Researcher: The target is small ribosomal subunit protein bS6, from the Terrabacteria group: MRKYELMYIVNPSLDDATRGALIENLHGILTNNGATLVSVDEWGLRDLAYEIKDLTKGYYVVTTFTSAEEAALNEFDRLARINKDVVRHMIVRLDEQN

The starting binder is a nanobody: QVQLQESGGGLVQPGGSLRLSCAASGFTFSDYNMYWVRQAPGEGREWVSVILADSGLTYYADSVKGRFTIARDNVKNTLYLLMDSLKSDDTAVYYCAAVPADWTARVGRLHWGQGTQVTVSS

In silico complex, binder last:
């Protein structure tokens, strides 16, 4: 099993219900493709260091997950890049040493 | 080549404090997201804290919130972890880790230090 940290930033203008549904959908991409969620930490609304896509704020979510294969991270990366409400995302592998 | 060297670990009583340092070289320190990650005996690596290059935002695993403080000094190329109210569950090897703050990469690979042992025991 490989362990990953996913950090993503969603559109801060979404209302609570819409944001919750988006977060569930995004995490569903992972679980539907063989990942197991370990933790979800919503960092919440934060100022961005610089303007991104005309935004000065973003809603940060950090999710830790495990997966035996790369299907979950590949599908998440593909769908997140085309989702207008996902401002940024980054997946980092935690369990491998240099 | 990314080089990371941790220091400041040791033996401490429960409730005590330690400051870990990570000296960085071989890369533009201010362009990297920096992590503290720990590994207890017989367990996998557990994310502890991160400080972002872009925004300077800091975040903590729930297990350490309110007790640990991550900080970076971009002039000295040094990352810090200030640990207060230490518990036996905090016993682990603590690793400094770095990844470029590159939001366009599909997957980032952490560059790791060698680790410093923290032992919390009466």
């Amino acid at each position: 099993m490989r362990k990953y940290e996913l950090m993503y930033i969603v559109n801060p203008s979404l209302d609570d219900a819409t944001r919750g549904a988006l977060i569930e959908n995004l995490h569903g991409i992972l679980t539907n493709n063989g990942a197991t969620l370990v933790s979800v930490d919503e960092w919440g609304l934060r100022d961005l260091a610089y303007e991104i896509k005309d935004l000065t704020k973003g809603y940060y979510v950090v999710t830790t997950f495990t997966s035996a294969e790369e299907a979950a991270l590949n599908e998440f990366d593909r769908l997140a890049r085309i989702n207008k409400d996902v401002v940024r995302h980054m997946i980092v592998r935690l369990d491998e040493q240099n | 080549q990314v080089q990371l060297q941790e220091s400041g670990g040791g033996l401490v009583q429960p409730g005590g404090s330690l400051r870990l340092s990570c000296a960085a070289s071989g890369f533009t320190f201010s362009d990297y997201n920096m992590y503290w990650v720990r590994q207890a005996p017989g367990e996998g690596r557990e994310w502890v804290s991160v400080i972002l290059a872009d925004s300077g935002l800091t975040y903590y695993a729930d297990s350490v919130k309110g007790r640990f403080t991550i900080a970076r000094d971009n002039v000295k190329n040094t990352l810090y972890l200030l640990m207060d109210s230490l518990k036996s569950d905090d016993t682990a090897v603590y690793y400094c880790a770095a990844v470029p703050a590159d939001w366009t990469a599909r997957v980032g690979r952490l560059h790791w230090g060698q680790g410093t042992q923290v032992t919390v025991s009466s």

How does it sit, numbering each chain sequentially rather than by an antibody scheme?

Modeller: The structures and outcomes are all computed, with nothing measured in a lab. The binder covers the target's sheet, with Tyr35 in CDR1 hydrogen bonding to target Glu5 and CDR2 lying against target Met7, Trp43 and Arg46. In CDR3, Trp103 rests among target Met7, Ile9, Arg88, His89 and Met90. Binder Arg106 reaches a target helix, and binder Gly108 pairs its backbone with target Ile91 and Arg93. Each step is compared with the reference, the best design so far.

Researcher: Does D102Y+G108M damage the interface?

Modeller: Yes, binding likely suffers. Binder position 102 still only grazes target Met90, and Met108 keeps glycine's backbone pairing. However, the binder loses the polar links from Thr104 to target Arg81 and from Arg106 to target Glu70 and Asn74, suggesting a shifted loop.

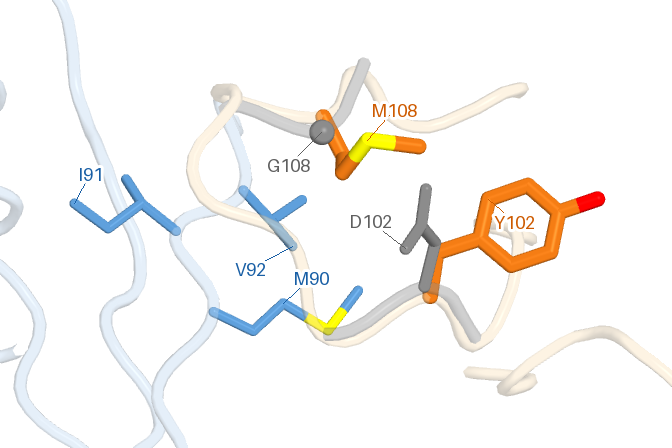
D102Y+G108M near target Met90, Ile91 and Val92, with old side chains gray, new ones orange and target residues blue. Dashes in these pictures mark polar contacts in a single prediction; some don't hold up in repeat predictions, and the text doesn't count them.

Researcher: Is binding lower or higher after D102T?

Modeller: Lower, by prediction. Binder Asp102 hardly meets target Met90, yet the threonine variant cannot be placed reliably. That faint contact does not explain the loss.

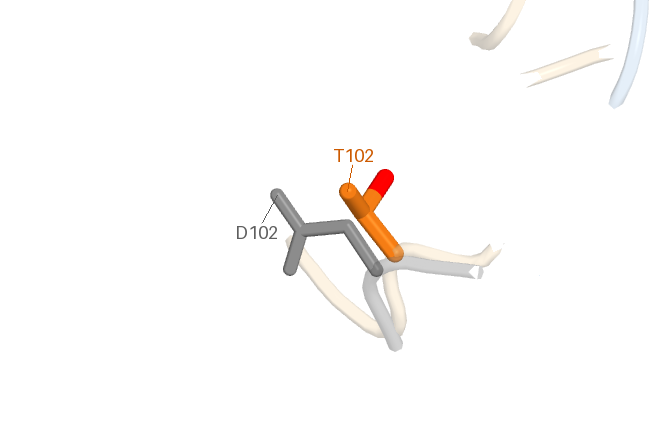
D102T, with no target residue near enough to draw.

Researcher: Is the G108Q+L110M version a better binder than the reference?

Modeller: Yes, it is predicted to be better, and becomes the reference. Binder Gln108 keeps the backbone pairing. Met110 lies on target Val92 and Leu94 as leucine did, and adds a backbone hydrogen bond to target Arg93, while binder Val99 gains contact with target Val92. These gains may outweigh the salt bridges lost to target Asp41 and Glu96.

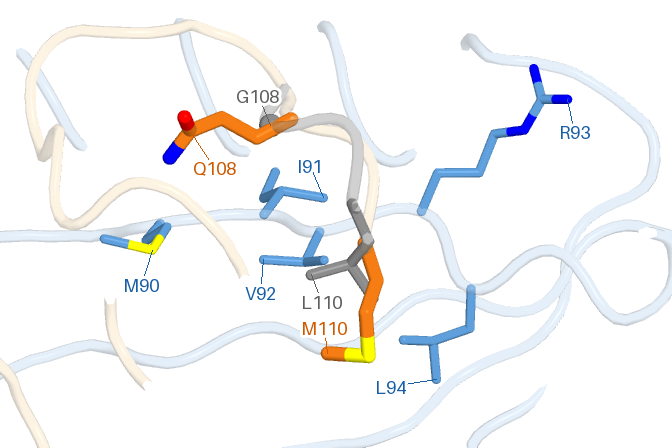
G108Q+L110M along target Met90 to Leu94.

Researcher: Does Y35V+P100Y compromise recognition of the target?

Modeller: Yes, predicted recognition is severely compromised, and no dependable pose emerges. Valine cannot make binder Tyr35's hydrogen bond to target Glu5, while Pro100, also replaced, only brushed target Met90. Either change could be responsible.

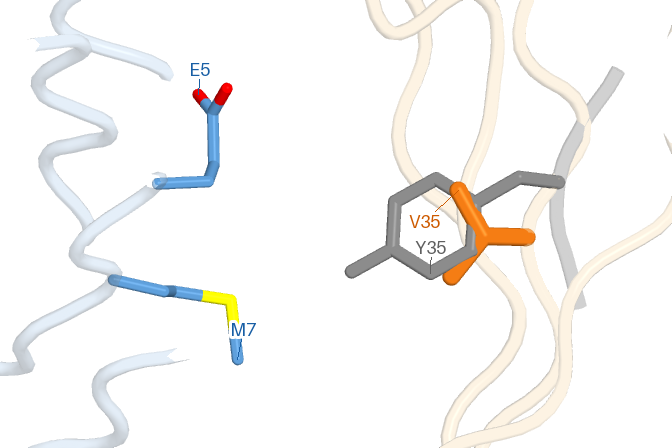
Y35V beside target Glu5 and Met7.

Researcher: Does Y35A+D102T harm the interface?

Modeller: Yes, binding likely suffers greatly, and the pose is again uncertain. Alanine removes the binder's ring and hydroxyl at target Glu5, but D102T was already unfavorable alone, so it may share the blame.

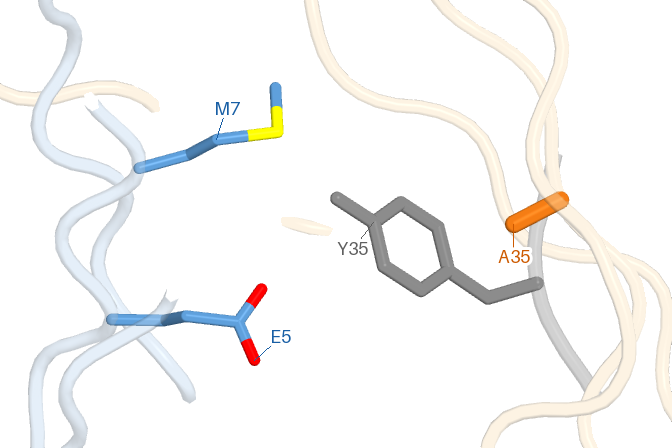
Y35A beside target Glu5 and Met7.

Researcher: Does binding fall or rise with Y35R+L57W?

Modeller: It is expected to fall sharply, even though binder Arg35 forms a salt bridge with target Glu5. Binder Trp57 keeps target Arg46 but trades leucine's contacts with target Trp43 and Tyr60 for Asp47, and binder Leu52 leaves target Met7. New polar bonds apparently do not repay the lost packing.

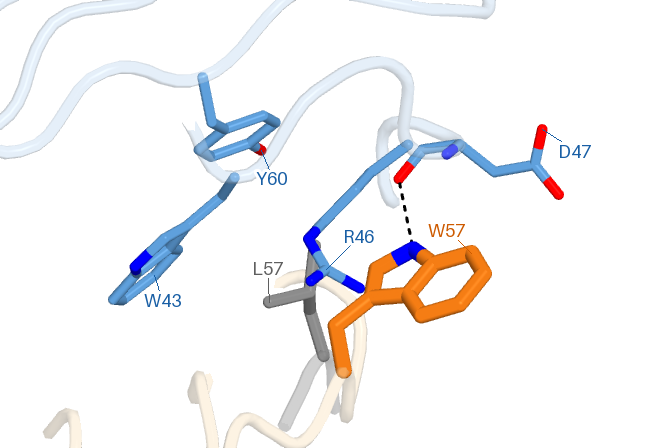
L57W among target Trp43, Arg46, Asp47 and Tyr60.

Researcher: Does L52R+T104I make a better binder than the reference?

Modeller: No, it is modelled as far poorer, without a trustworthy pose. Binder Leu52 lay on target Met7, a greasy partner that probably suits arginine badly. Binder Thr104 had a backbone hydrogen bond with target Arg81, and the effect of replacing it cannot be separated out.

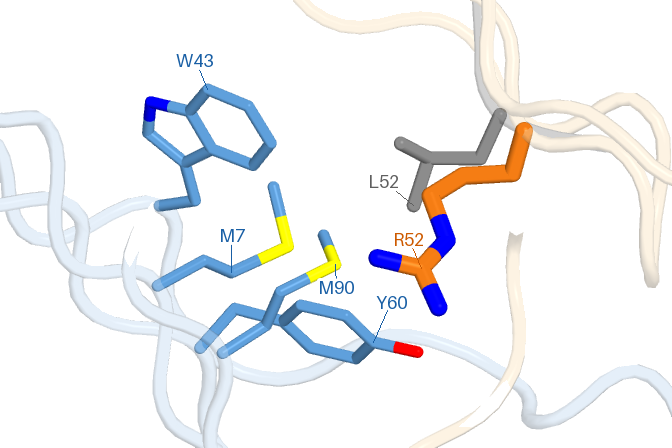
L52R among target Met7, Trp43, Tyr60 and Met90.

Researcher: Does D102Y alone impair recognition?

Modeller: Yes, recognition is predicted to weaken. Tyrosine skims target Met90 as aspartate did, but binder Arg106 loses target Glu70, Asn74 and Asp77. Since threonine also fared worse, the binder's Asp102 may help shape CDR3.

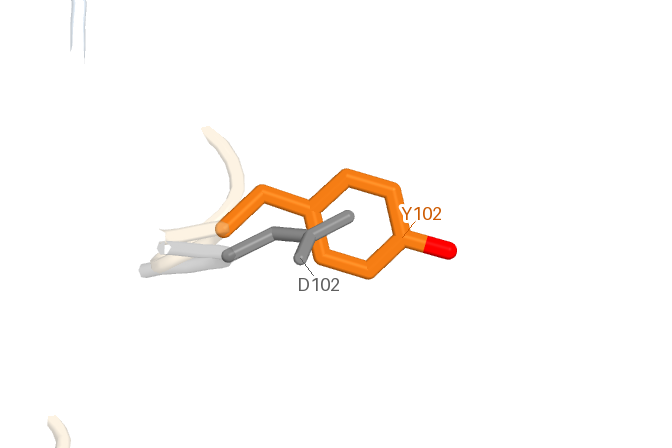
D102Y, with no target residue within drawing distance.

Researcher: Does V107L damage the interface?

Modeller: No, it likely benefits binding, and it joins the reference. Binder Leu107 retains valine's contacts with target Tyr4 and Ile91 and adds target Leu73 and Val92. The longer side chain seems to fill a hydrophobic space between helix and sheet.

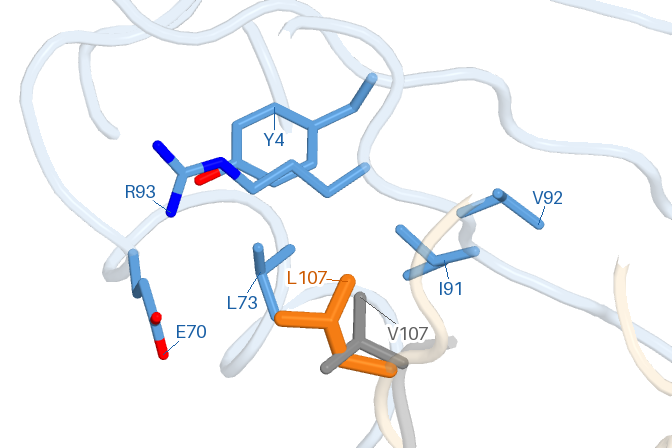
V107L among target Tyr4, Leu73, Ile91 and Val92.

Researcher: Is binding lower or higher after P100A+R109Y?

Modeller: Higher in the prediction, so both changes are kept. Binder Ala100, like proline, scarcely reaches target Met90. Binder Arg109's salt bridge to target Glu96, which comes and goes between models, gives way to tyrosine lying against target Arg93. Aromatic rings pack well on arginine, though neither change is tested alone.

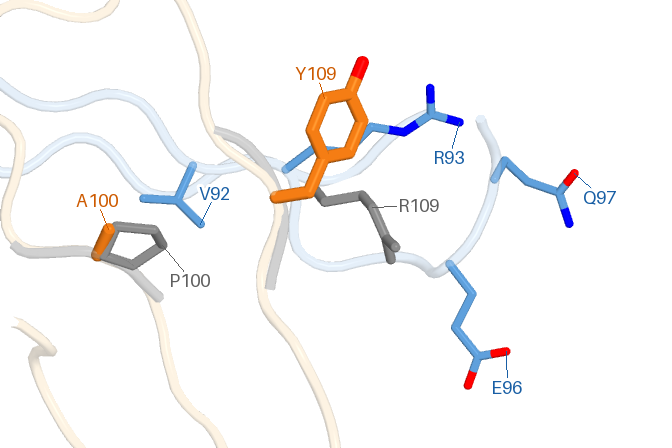
P100A+R109Y with target Val92, Arg93, Glu96 and Gln97.

Researcher: Is the L52F+D102G version better than the reference?

Modeller: No, its predicted binding is far poorer, and its placement is unreliable. Phenylalanine may crowd the spot where binder Leu52 met target Met7. Glycine at binder position 102 gives up little contact but could loosen the loop.

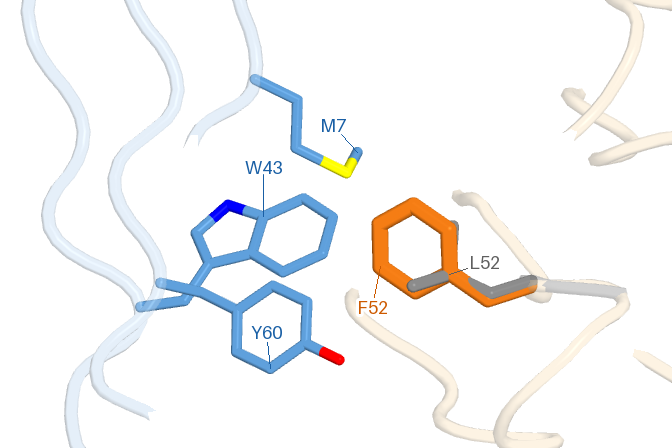
L52F laid onto the earlier design's pose, near target Met7, Trp43 and Tyr60.

Researcher: Does L52D+S55G compromise recognition?

Modeller: Yes, modelled recognition drops steeply. Binder Asp52 loses target Met7 and only grazes target Ala49, which binder position 55 no longer holds. Binder Tyr35 also lets go of target Glu5, though binder Trp47 takes it up. Removing a hydrophobic side chain and adding flexibility may unsettle this whole patch.

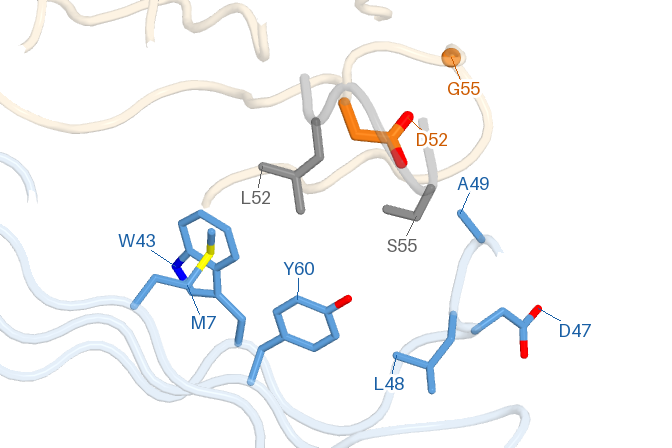
L52D+S55G near target Met7, Trp43, Ala49 and Tyr60.

Researcher: Does R106S+Q108V hurt the interface?

Modeller: Yes, binding likely suffers. Binder Ser106 hydrogen bonds to target Asp77 but lacks arginine's reach to target Glu70, Leu73 and Asn74. Binder Val108 keeps the backbone pairing and adds packing against target Met90 and Val92, apparently too little to compensate.

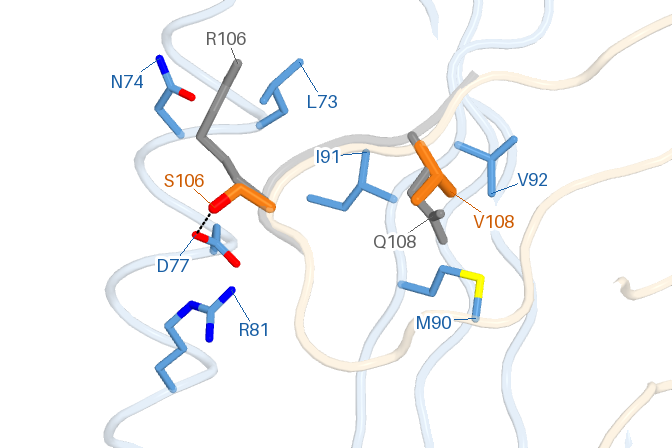
R106S+Q108V with target Leu73, Asn74, Asp77, Met90 and Val92.

Researcher: Is binding weaker or stronger after M110L?

Modeller: Weaker, as computed. Restoring leucine preserves the contacts with target Val92 and Leu94, and even the backbone bond to target Arg93. This isolates a benefit from the binder's methionine, but the contacts do not explain it.

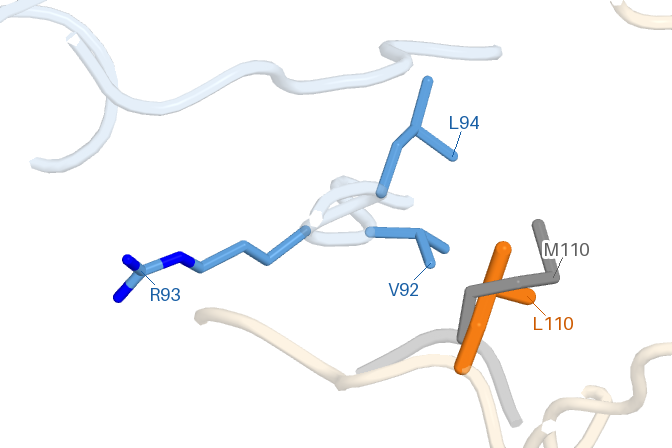
M110L beside target Val92, Arg93 and Leu94.

Researcher: Does S55G+W103S bind better than the reference?

Modeller: No, it is expected to bind far worse. Binder Trp103 spanned target Met7, Ile9, Arg88, His89 and Met90, of which serine keeps only Arg88. Binder Gly55 also slackens the contact with target Ala49. Losing the broad ring is the likelier cause, though it is not isolated.

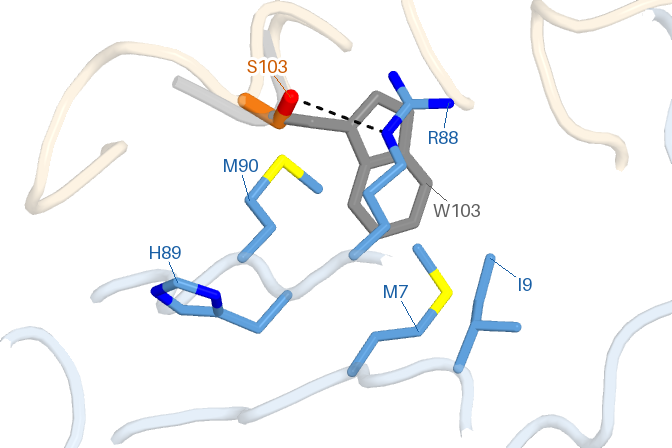
W103S among target Met7, Ile9, Arg88, His89 and Met90.

Researcher: Does Y59M+L107Q compromise recognition?

Modeller: Yes, predicted recognition declines. Binder Met59 keeps target Trp43 and gains Arg46, but loses tyrosine's hydrogen bond to target Asp41. Binder Gln107 retains only target Leu73, consistent with a polar amide fitting poorly in a hydrophobic space.

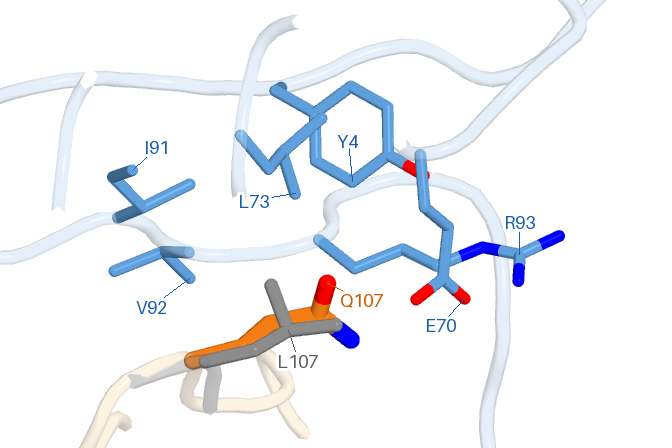
L107Q among target Tyr4, Leu73, Ile91 and Val92.

Researcher: Does R106L damage the interface?

Modeller: Yes, binding likely suffers. Leucine touches only target Asp77, giving up the salt bridge to target Glu70, the hydrogen bond to Asn74 and the packing against Leu73. This acidic helix face appears to prefer a long, positive side chain.

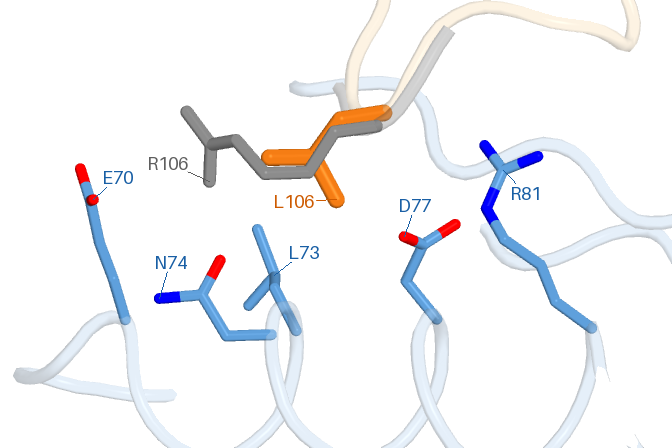
R106L facing target Glu70, Leu73, Asn74 and Asp77.

Researcher: Is binding lower or higher after A101Y?

Modeller: Lower, by prediction. Tyrosine makes no more of target Met90 than alanine did. Elsewhere, binder Tyr35 loses its packing against target Glu5, and binder Tyr59 its hydrogen bond to target Asp41, so the added bulk may nudge the pose.

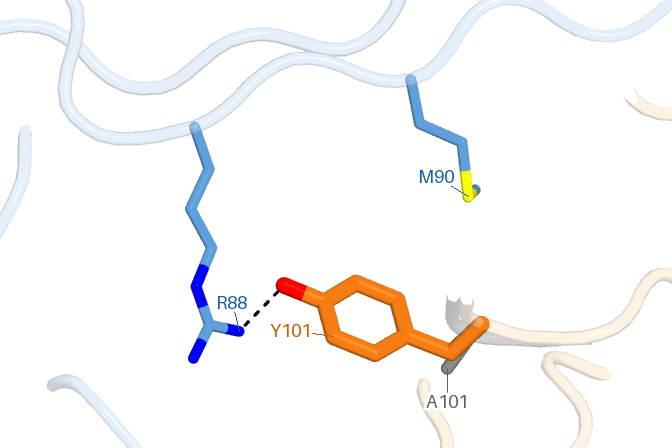
A101Y near target Arg88 and Met90.

Researcher: Is the V50Y+R106W version a better binder than the reference?

Modeller: No, it is predicted to be far poorer, despite new contacts. Binder Tyr50 keeps target Trp43 and adds target Met7 and Glu5, while binder Tyr35 loses that glutamate. Binder Trp106 lies along the target helix and bonds to target Ile91's backbone, but the salt bridge to target Glu70 goes, as does binder Thr104's bond to target Arg81. The large rings seem to displace more useful interactions.

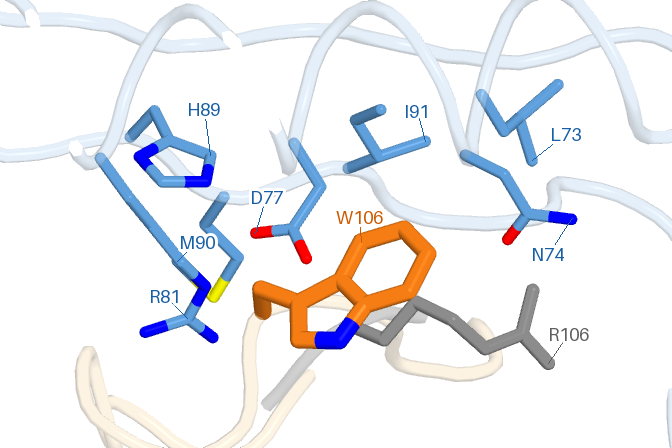
R106W among target Leu73, Asn74, Asp77 and Ile91.

Researcher: Which design comes out best overall?

Modeller: The one carrying P100A+V107L+G108Q+R109Y+L110M, with a confidently modelled interface and far better predicted binding than the start: QVQLQESGGGLVQPGGSLRLSCAASGFTFSDYNMYWVRQAPGEGREWVSVILADSGLTYYADSVKGRFTIARDNVKNTLYLLMDSLKSDDTAVYYCAAVAADWTARLQYMHWGQGTQVTVSS

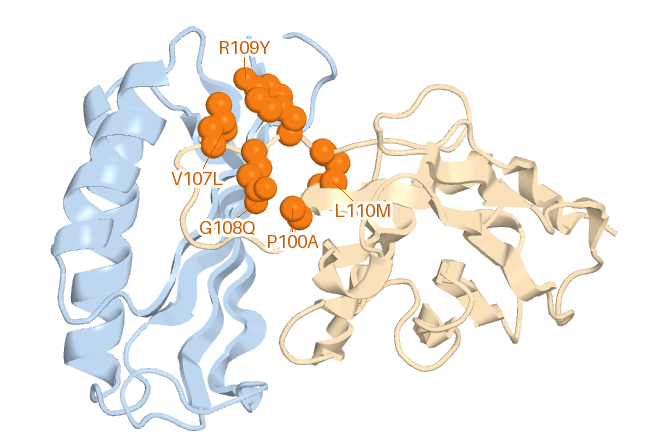
The final complex, with the target pale blue, the binder pale orange and side chains that differ from the start as orange spheres.

Researcher: What does this target want from a binder?

Modeller: The predictions favor a CDR3 that pairs its backbone with target Ile91 and Arg93 and packs side chains around that strand. On the binder, that means leucine at 107 between helix and sheet, and methionine at 110 over target Val92 and Leu94. Arginine at binder position 106 suits the acidic helix. Single changes support those three, whereas binder Ala100, Gln108 and Tyr109 are supported only in combination.

Across the sheet, paired changes suggest keeping the binder's broad Trp103, hydrophobic Leu52 and Leu57, small Val50, and the hydrogen-bonding Tyr35 and Tyr59 that meet target Glu5 and Asp41. The predictions argue against charge at binder position 52, a polar side chain at 107, bulk at 101 and replacing Asp102. Even residues that scarcely touch the target can matter, and a new contact tends to disappoint when it costs an established one.